Scientist: The target is the pyruvate dehydrogenase E2 component (dihydrolipoamide acetyltransferase) from an unclassified Variovorax: MPVPCRDRTIICMTDIVLDALLSEAIEAGNQALLTSWHVSEGDHVRMGQPLAQVCLLGASIDIPAPHAGMVEEIVIPAGEKFAAGDTLARLVEF

The starting minibinder, 64 residues long, is: QRKKLLKAFKKILQMLIKIQFQMAYIKKNNLSSSEERREFFELMGEYESYKKEFKEVLKELKAQ

All structures here, and all gains, losses and ties, are computed rather than measured.

What comes of changing the binder's tyrosine 25 to phenylalanine and phenylalanine 54 to leucine?

Colleague: Predicted affinity falls. Without its hydroxyl, binder residue 25 loses the hydrogen bond to target Glu93, and it trades target His67 for Met47. Binder Leu54 still meets target Leu21, so the lost bond is a plausible cause.

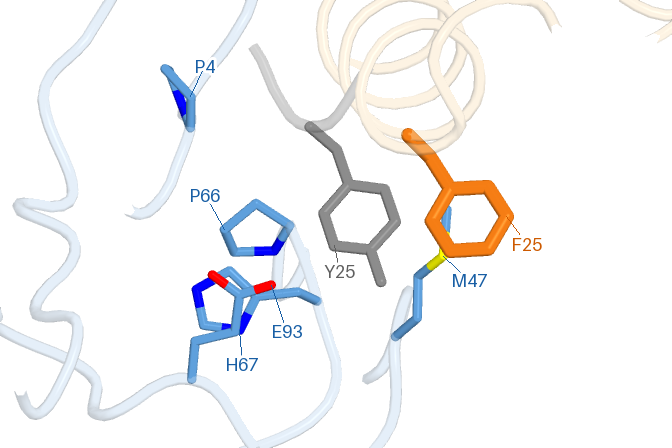
Tyrosine 25 to phenylalanine, with the old side chain gray, the new one orange, and target residues including Met47, His67 and Glu93 blue. These views use one predicted model apiece and draw its polar contacts as dashes; only those that persist from model to model count as bonds in the text.

Scientist: And phenylalanine 21 to leucine, with leucine 58 to arginine?

Colleague: This mutant is predicted to stabilize the complex and becomes the parent sequence. Binder Leu21 keeps target Pro64 but gives up Ile63 and Pro66, while binder Ile17 gains target Ile61 and Ile63. Binder Arg58 replaces packing against target Glu24 and Ala25 with a hydrogen bond to the Glu24 backbone. Either swap could be responsible.

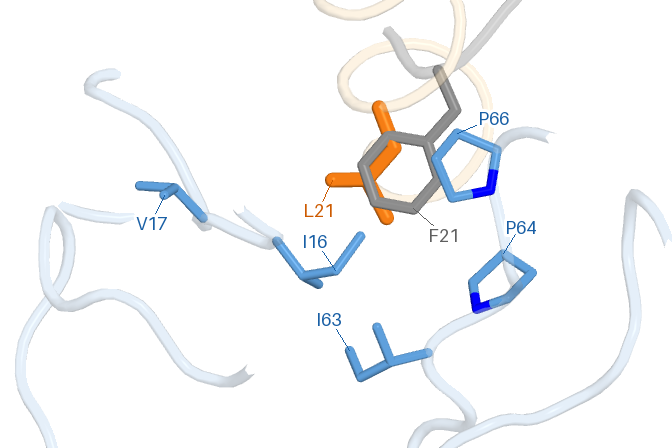
Phenylalanine 21 to leucine, near target Ile63, Pro64 and Pro66.

Scientist: How about leucine 16 to tyrosine and glutamine 22 to lysine?

Colleague: Predicted binding is much weaker. Binder residue 16, previously without a steady contact, now reaches target Leu21 and Leu22. However, binder Ile17 loses target Ile61, and the lysine lacks glutamine's faint contact with target Met47 and Pro66. The bulky ring may disturb how the helix sits.

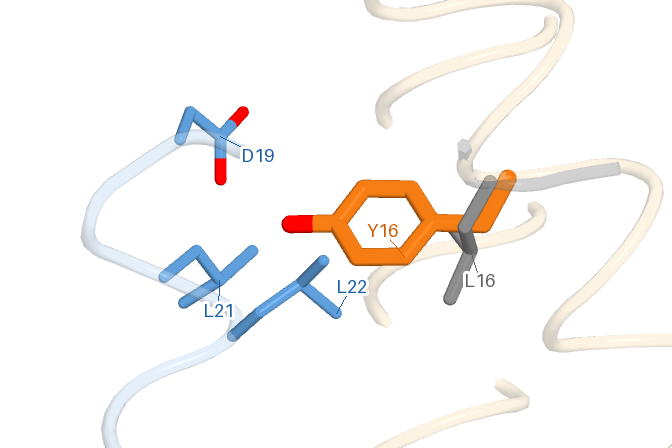
Leucine 16 to tyrosine, beside target Asp19, Leu21 and Leu22.

Scientist: What do lysine 18 to threonine and glutamine 22 to arginine do?

Colleague: Predicted affinity rises, and both swaps join the parent sequence. Binder Thr18 rests against target Pro64, as the lysine does. Binder Arg22 lies along target Met47 and hydrogen-bonds to the Pro66 backbone, where glutamine only grazes them. Arginine's long reach and hydrogen-bond donors may explain the gain.

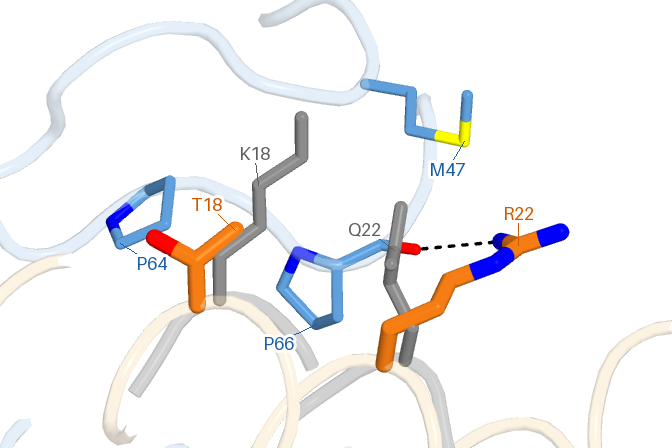
Glutamine 22 to arginine and lysine 18 to threonine, with target Met47, Pro64 and Pro66.

Scientist: What about glutamine 20 to tyrosine, plus tyrosine 25 to glutamate?

Colleague: The pair is predicted to be severely damaging. The mutant cannot be placed reliably on the target, so its contacts are unknown. In the parent sequence, Gln20 hydrogen-bonds to the backbone of target Val17, and Tyr25 to target Glu93. A glutamate there might repel Glu93.

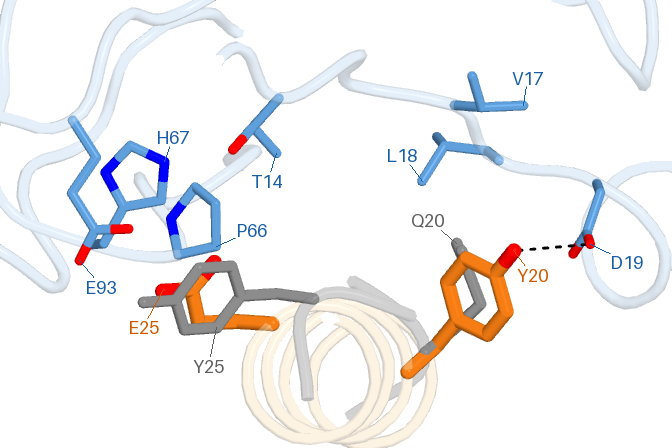
Tyrosine 25 to glutamate and glutamine 20 to tyrosine, with target Val17, Asp19, His67 and Glu93.

Scientist: And isoleucine 17 to phenylalanine, with lysine 51 to glutamate?

Colleague: Predicted affinity falls sharply. Binder Phe17 keeps target Leu18, Leu22 and Ile61 and adds Ile63, while binder Glu51 gains target Leu21. The contacts alone don't explain the drop, though the ring might crowd the site, or the charge might sit poorly against leucine.

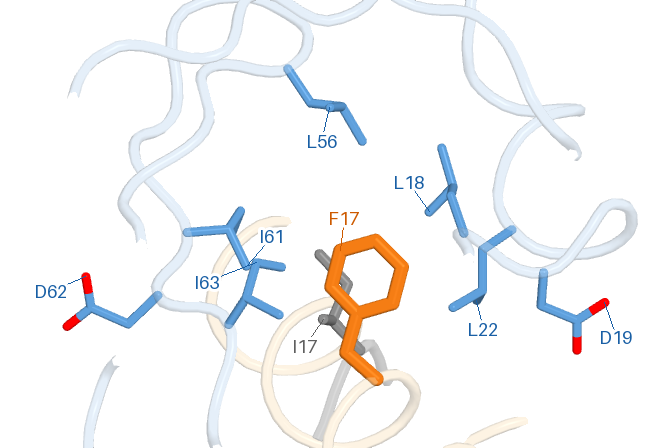
Isoleucine 17 to phenylalanine, among target Leu18, Leu22, Ile61 and Ile63.

Scientist: How do leucine 13 to tyrosine and leucine 16 to glutamate fare?

Colleague: They are predicted to destabilize the complex greatly, and no trustworthy bound arrangement emerges. In the parent sequence, Leu13 sits against target Leu56 and Ile61, and Leu16 against target Leu22. That greasy surface probably offers little to a hydroxyl or a charge.

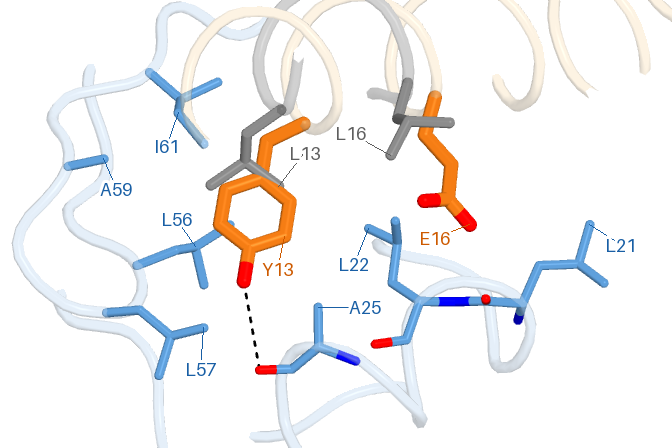
Leucine 13 to tyrosine and leucine 16 to glutamate, with target Leu22, Leu56 and Ile61.

Scientist: What happens with glutamine 14 to arginine and leucine 21 to isoleucine?

Colleague: Predicted binding is weaker. Binder Arg14 keeps target Ile61 but loses Asp62, including the hydrogen bond to its backbone. Binder Ile21 shifts from target Pro64 to Leu18 and Pro66, and binder Leu16 loses target Leu22. Any of these losses could matter.

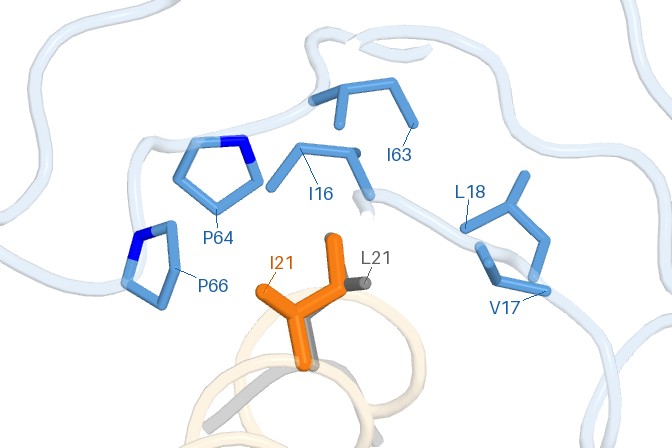
Leucine 21 to isoleucine, near target Leu18, Pro64 and Pro66.

Scientist: And phenylalanine 9 to tryptophan, with arginine 22 to methionine?

Colleague: Together they are predicted to be damaging. Binder Trp9 keeps target Leu57 and adds Ala59, but binder Met22 holds neither target Met47 nor the Pro66 backbone. Methionine's side chain cannot donate arginine's hydrogen bond, which may outweigh the added packing.

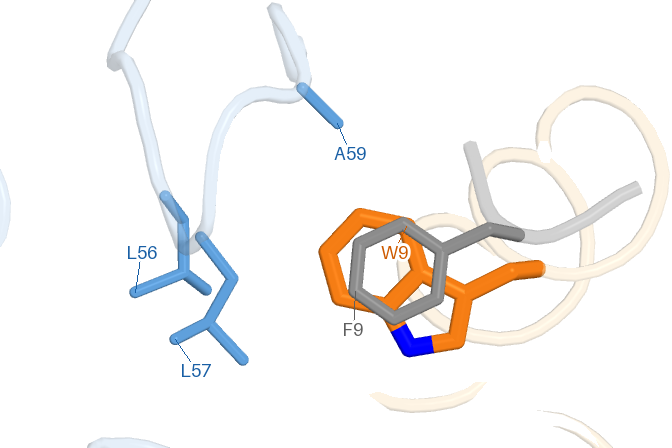
Phenylalanine 9 to tryptophan, beside target Leu56, Leu57 and Ala59.

Scientist: What about leucine 13 to glutamine and leucine 21 to glutamate?

Colleague: Predicted affinity falls steeply, and the binder's position becomes uncertain. The leucines being replaced cover target Leu56, Ile61 and Pro64. Polar side chains would presumably pay to shed water there and get few hydrogen bonds in return.

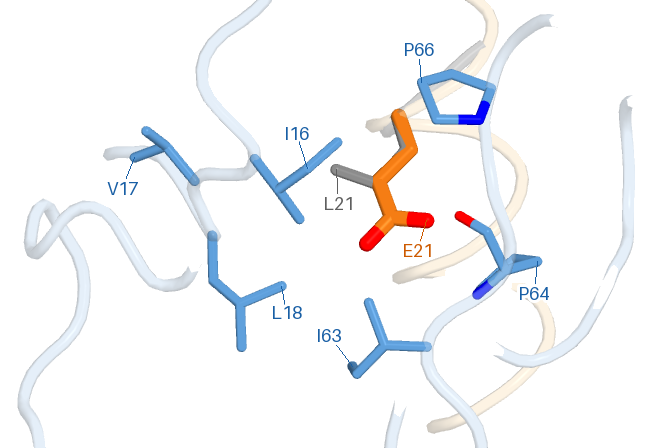
Leucine 21 to glutamate, overlaid on the parent sequence's pose, near target Leu18, Ile63 and Pro64.

Scientist: How about leucine 13 to valine, with phenylalanine 54 to tryptophan?

Colleague: This mutant is predicted to destabilize the complex. Binder Val13 keeps target Ile61 but loses Leu56, and binder Gln14 loses Ile61. Binder Trp54 meets target Leu21 and Glu24, whereas phenylalanine only skims the surface. Valine may be too short for its site.

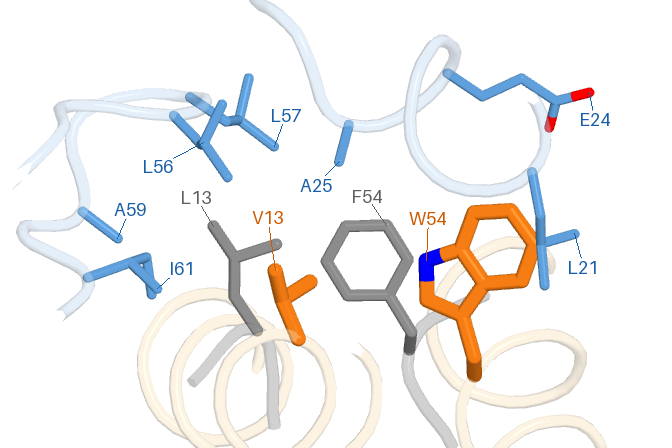
Leucine 13 to valine and phenylalanine 54 to tryptophan, with target Leu21, Glu24, Leu56 and Ile61.

Scientist: And arginine 22 to histidine, plus arginine 58 to lysine?

Colleague: Predicted binding is weaker. Binder His22 retains target Met47 but not the bond to the Pro66 backbone, while binder residue 58 makes only glancing contact either way. New interactions, including a salt bridge from binder Glu36 to target Arg6, apparently don't compensate.

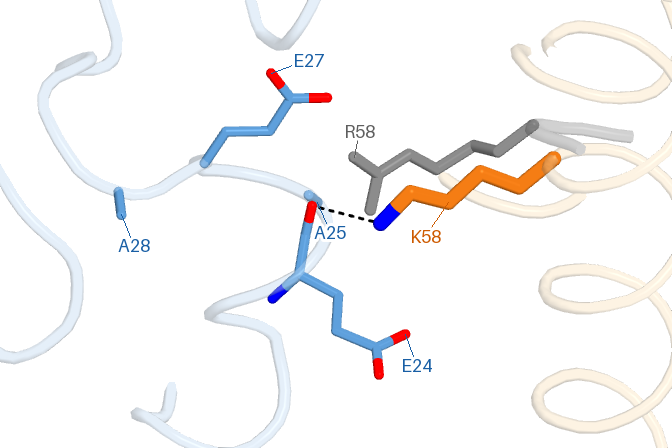
Arginine 58 to lysine, near target Glu24, Ala25 and Glu27.

Scientist: What do glutamine 20 to leucine and tyrosine 47 to phenylalanine give?

Colleague: They are predicted to be tolerated, with little net change, so the parent sequence stays. Binder Leu20 gives up target Leu18, Asp19 and the Val17 backbone bond for contact with target Leu21. Binder Phe47 keeps that same leucine and adds target Ala25. New nonpolar packing may offset the lost bond.

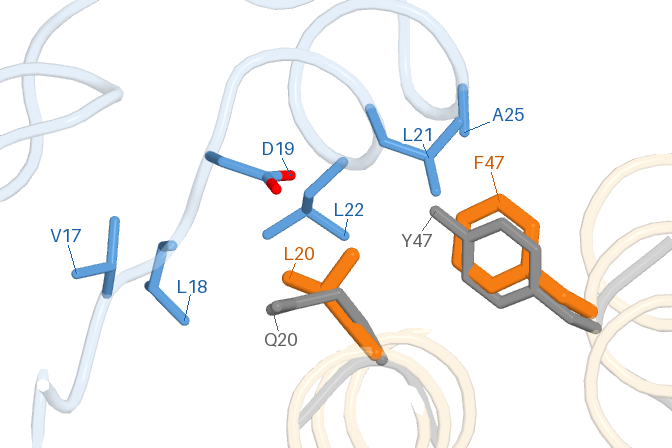
Glutamine 20 to leucine and tyrosine 47 to phenylalanine, with target Val17, Leu21 and Ala25.

Scientist: And leucine 13 to tryptophan, with tyrosine 25 to alanine?

Colleague: That combination is predicted to be highly damaging. Binder Trp13 adds target Leu22 and Ala25 to leucine's contacts, while binder Leu16 loses Leu22. The new alanine touches target Pro66 but loses His67 and Glu93. Crowding at one site and lost interactions at the other could both contribute.

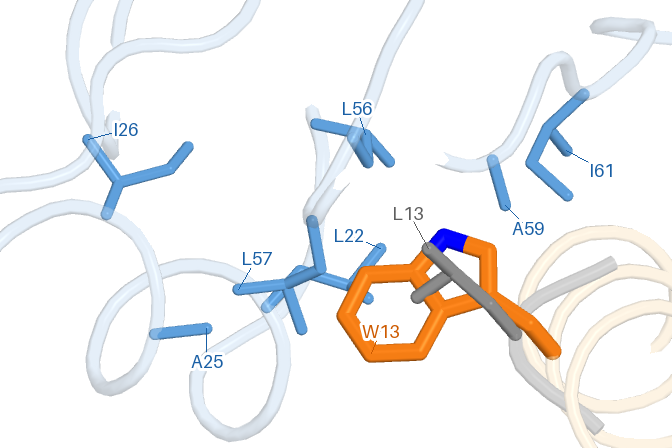
Leucine 13 to tryptophan, among target Leu22, Ala25, Leu56 and Ile61.

Scientist: What about phenylalanine 9 to serine and isoleucine 17 to valine?

Colleague: The swaps are predicted to be advantageous, and both enter the parent sequence. Binder residue 9 lets go of target Leu57, and binder Val17 keeps target Leu18 and Ile61 but loses Leu22. Contacts only disappear, so they don't explain the improvement.

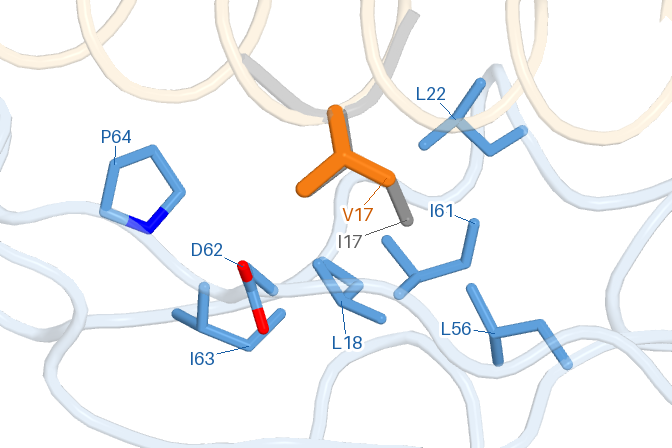
Isoleucine 17 to valine, near target Leu18, Leu22 and Ile61.

Scientist: How do leucine 13 to isoleucine and lysine 51 to alanine compare?

Colleague: Predicted affinity is essentially unchanged, and neither swap is kept. Binder Ile13 preserves target Leu56 and Ile61 and adds Leu57, suggesting that a nonpolar side chain of leucine's size fits. Binder residue 51 has no lasting contact in either form.

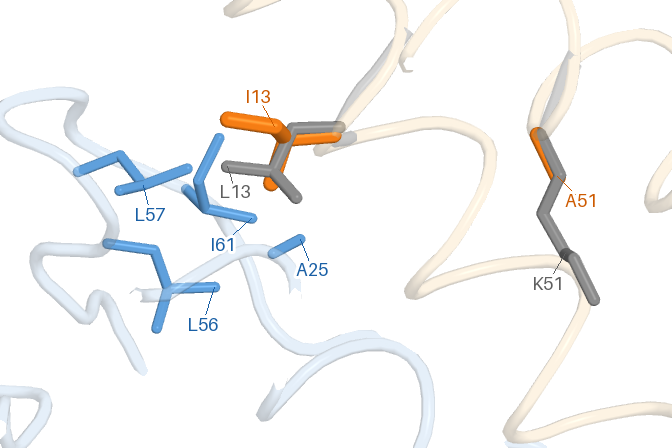
Leucine 13 to isoleucine and lysine 51 to alanine, with target Leu56, Leu57 and Ile61.

Scientist: And valine 17 to threonine, with tyrosine 25 to glutamine?

Colleague: Predicted binding is far weaker. Binder Thr17 keeps target Ile61 and trades Leu18 for Leu22, bringing a hydroxyl into nonpolar surroundings. Binder Gln25 keeps target Pro66 and His67 but loses the Glu93 bond, and binder Arg22 loses its bond to the Pro66 backbone. Both swaps may be costly.

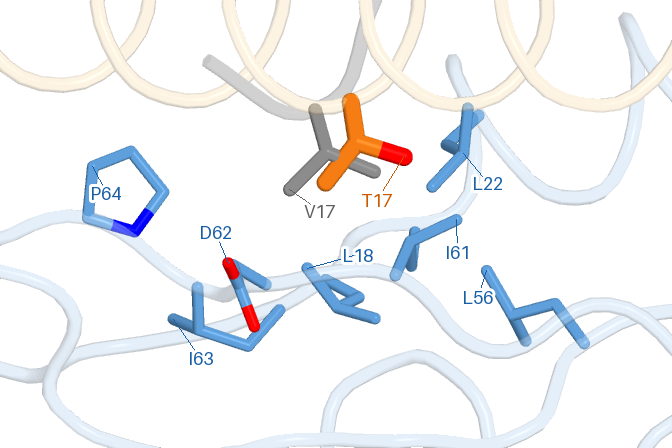
Valine 17 to threonine, among target Leu18, Leu22 and Ile61.

Scientist: What happens with arginine 22 to histidine and arginine 58 to histidine?

Colleague: They are predicted to destabilize the complex. Binder His22 only brushes target Met47 and lacks the Pro66 backbone bond. Binder residue 58 loses just a faint contact with target Leu57, making position 22 the likelier cause.

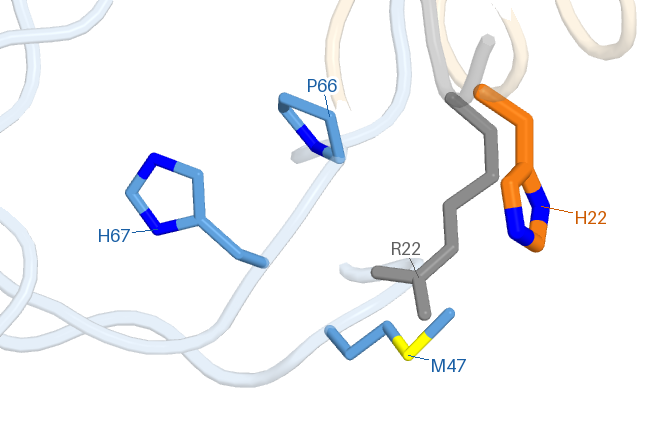
Arginine 22 to histidine, beside target Met47, Pro66 and His67.

Scientist: Which design is best overall?

Colleague: The one combining phenylalanine 9 to serine, isoleucine 17 to valine, lysine 18 to threonine, phenylalanine 21 to leucine, glutamine 22 to arginine and leucine 58 to arginine. Its predicted binding is much stronger than the starting design's, and its interface is modelled with confidence.

Its sequence is: QRKKLLKASKKILQMLVTIQLRMAYIKKNNLSSSEERREFFELMGEYESYKKEFKEVRKELKAQ

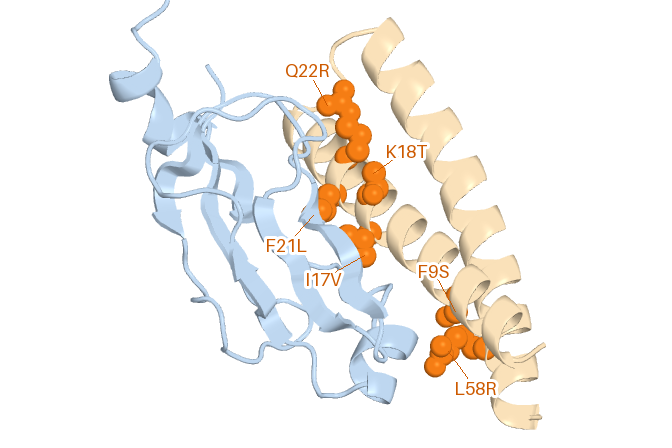
The final complex, with the target pale blue, the binder pale orange and side chains that differ from the start as orange spheres.

Scientist: So what does this target want from a binder?

Colleague: The predictions favor an interface carried mainly by the binder's first helix, though the swaps come in pairs, so each position's preference is an inference. The nonpolar center suits modest aliphatic side chains: leucine or isoleucine at 13 against target Leu56 and Ile61, leucine at 16 against target Leu22, valine at 17 against target Leu18 and Ile61, and leucine at 21 against target Pro64, which binder Thr18 also touches.

Around that center, they favor hydrogen bonds: binder Gln14 to the backbone of target Asp62, binder Arg22 to the backbone of target Pro66, and binder Tyr25 to target Glu93. Binder position 20 appears to accept either glutamine's bond or leucine's packing, and position 9 needs no ring.

They disfavor aromatic or polar side chains at binder positions 13, 16 and 17, a negative charge at 21, and replacing the binder's Arg22 or Tyr25. Added contact alone is a poor guide, since several bulkier mutants touch more of the target yet have weaker predicted binding.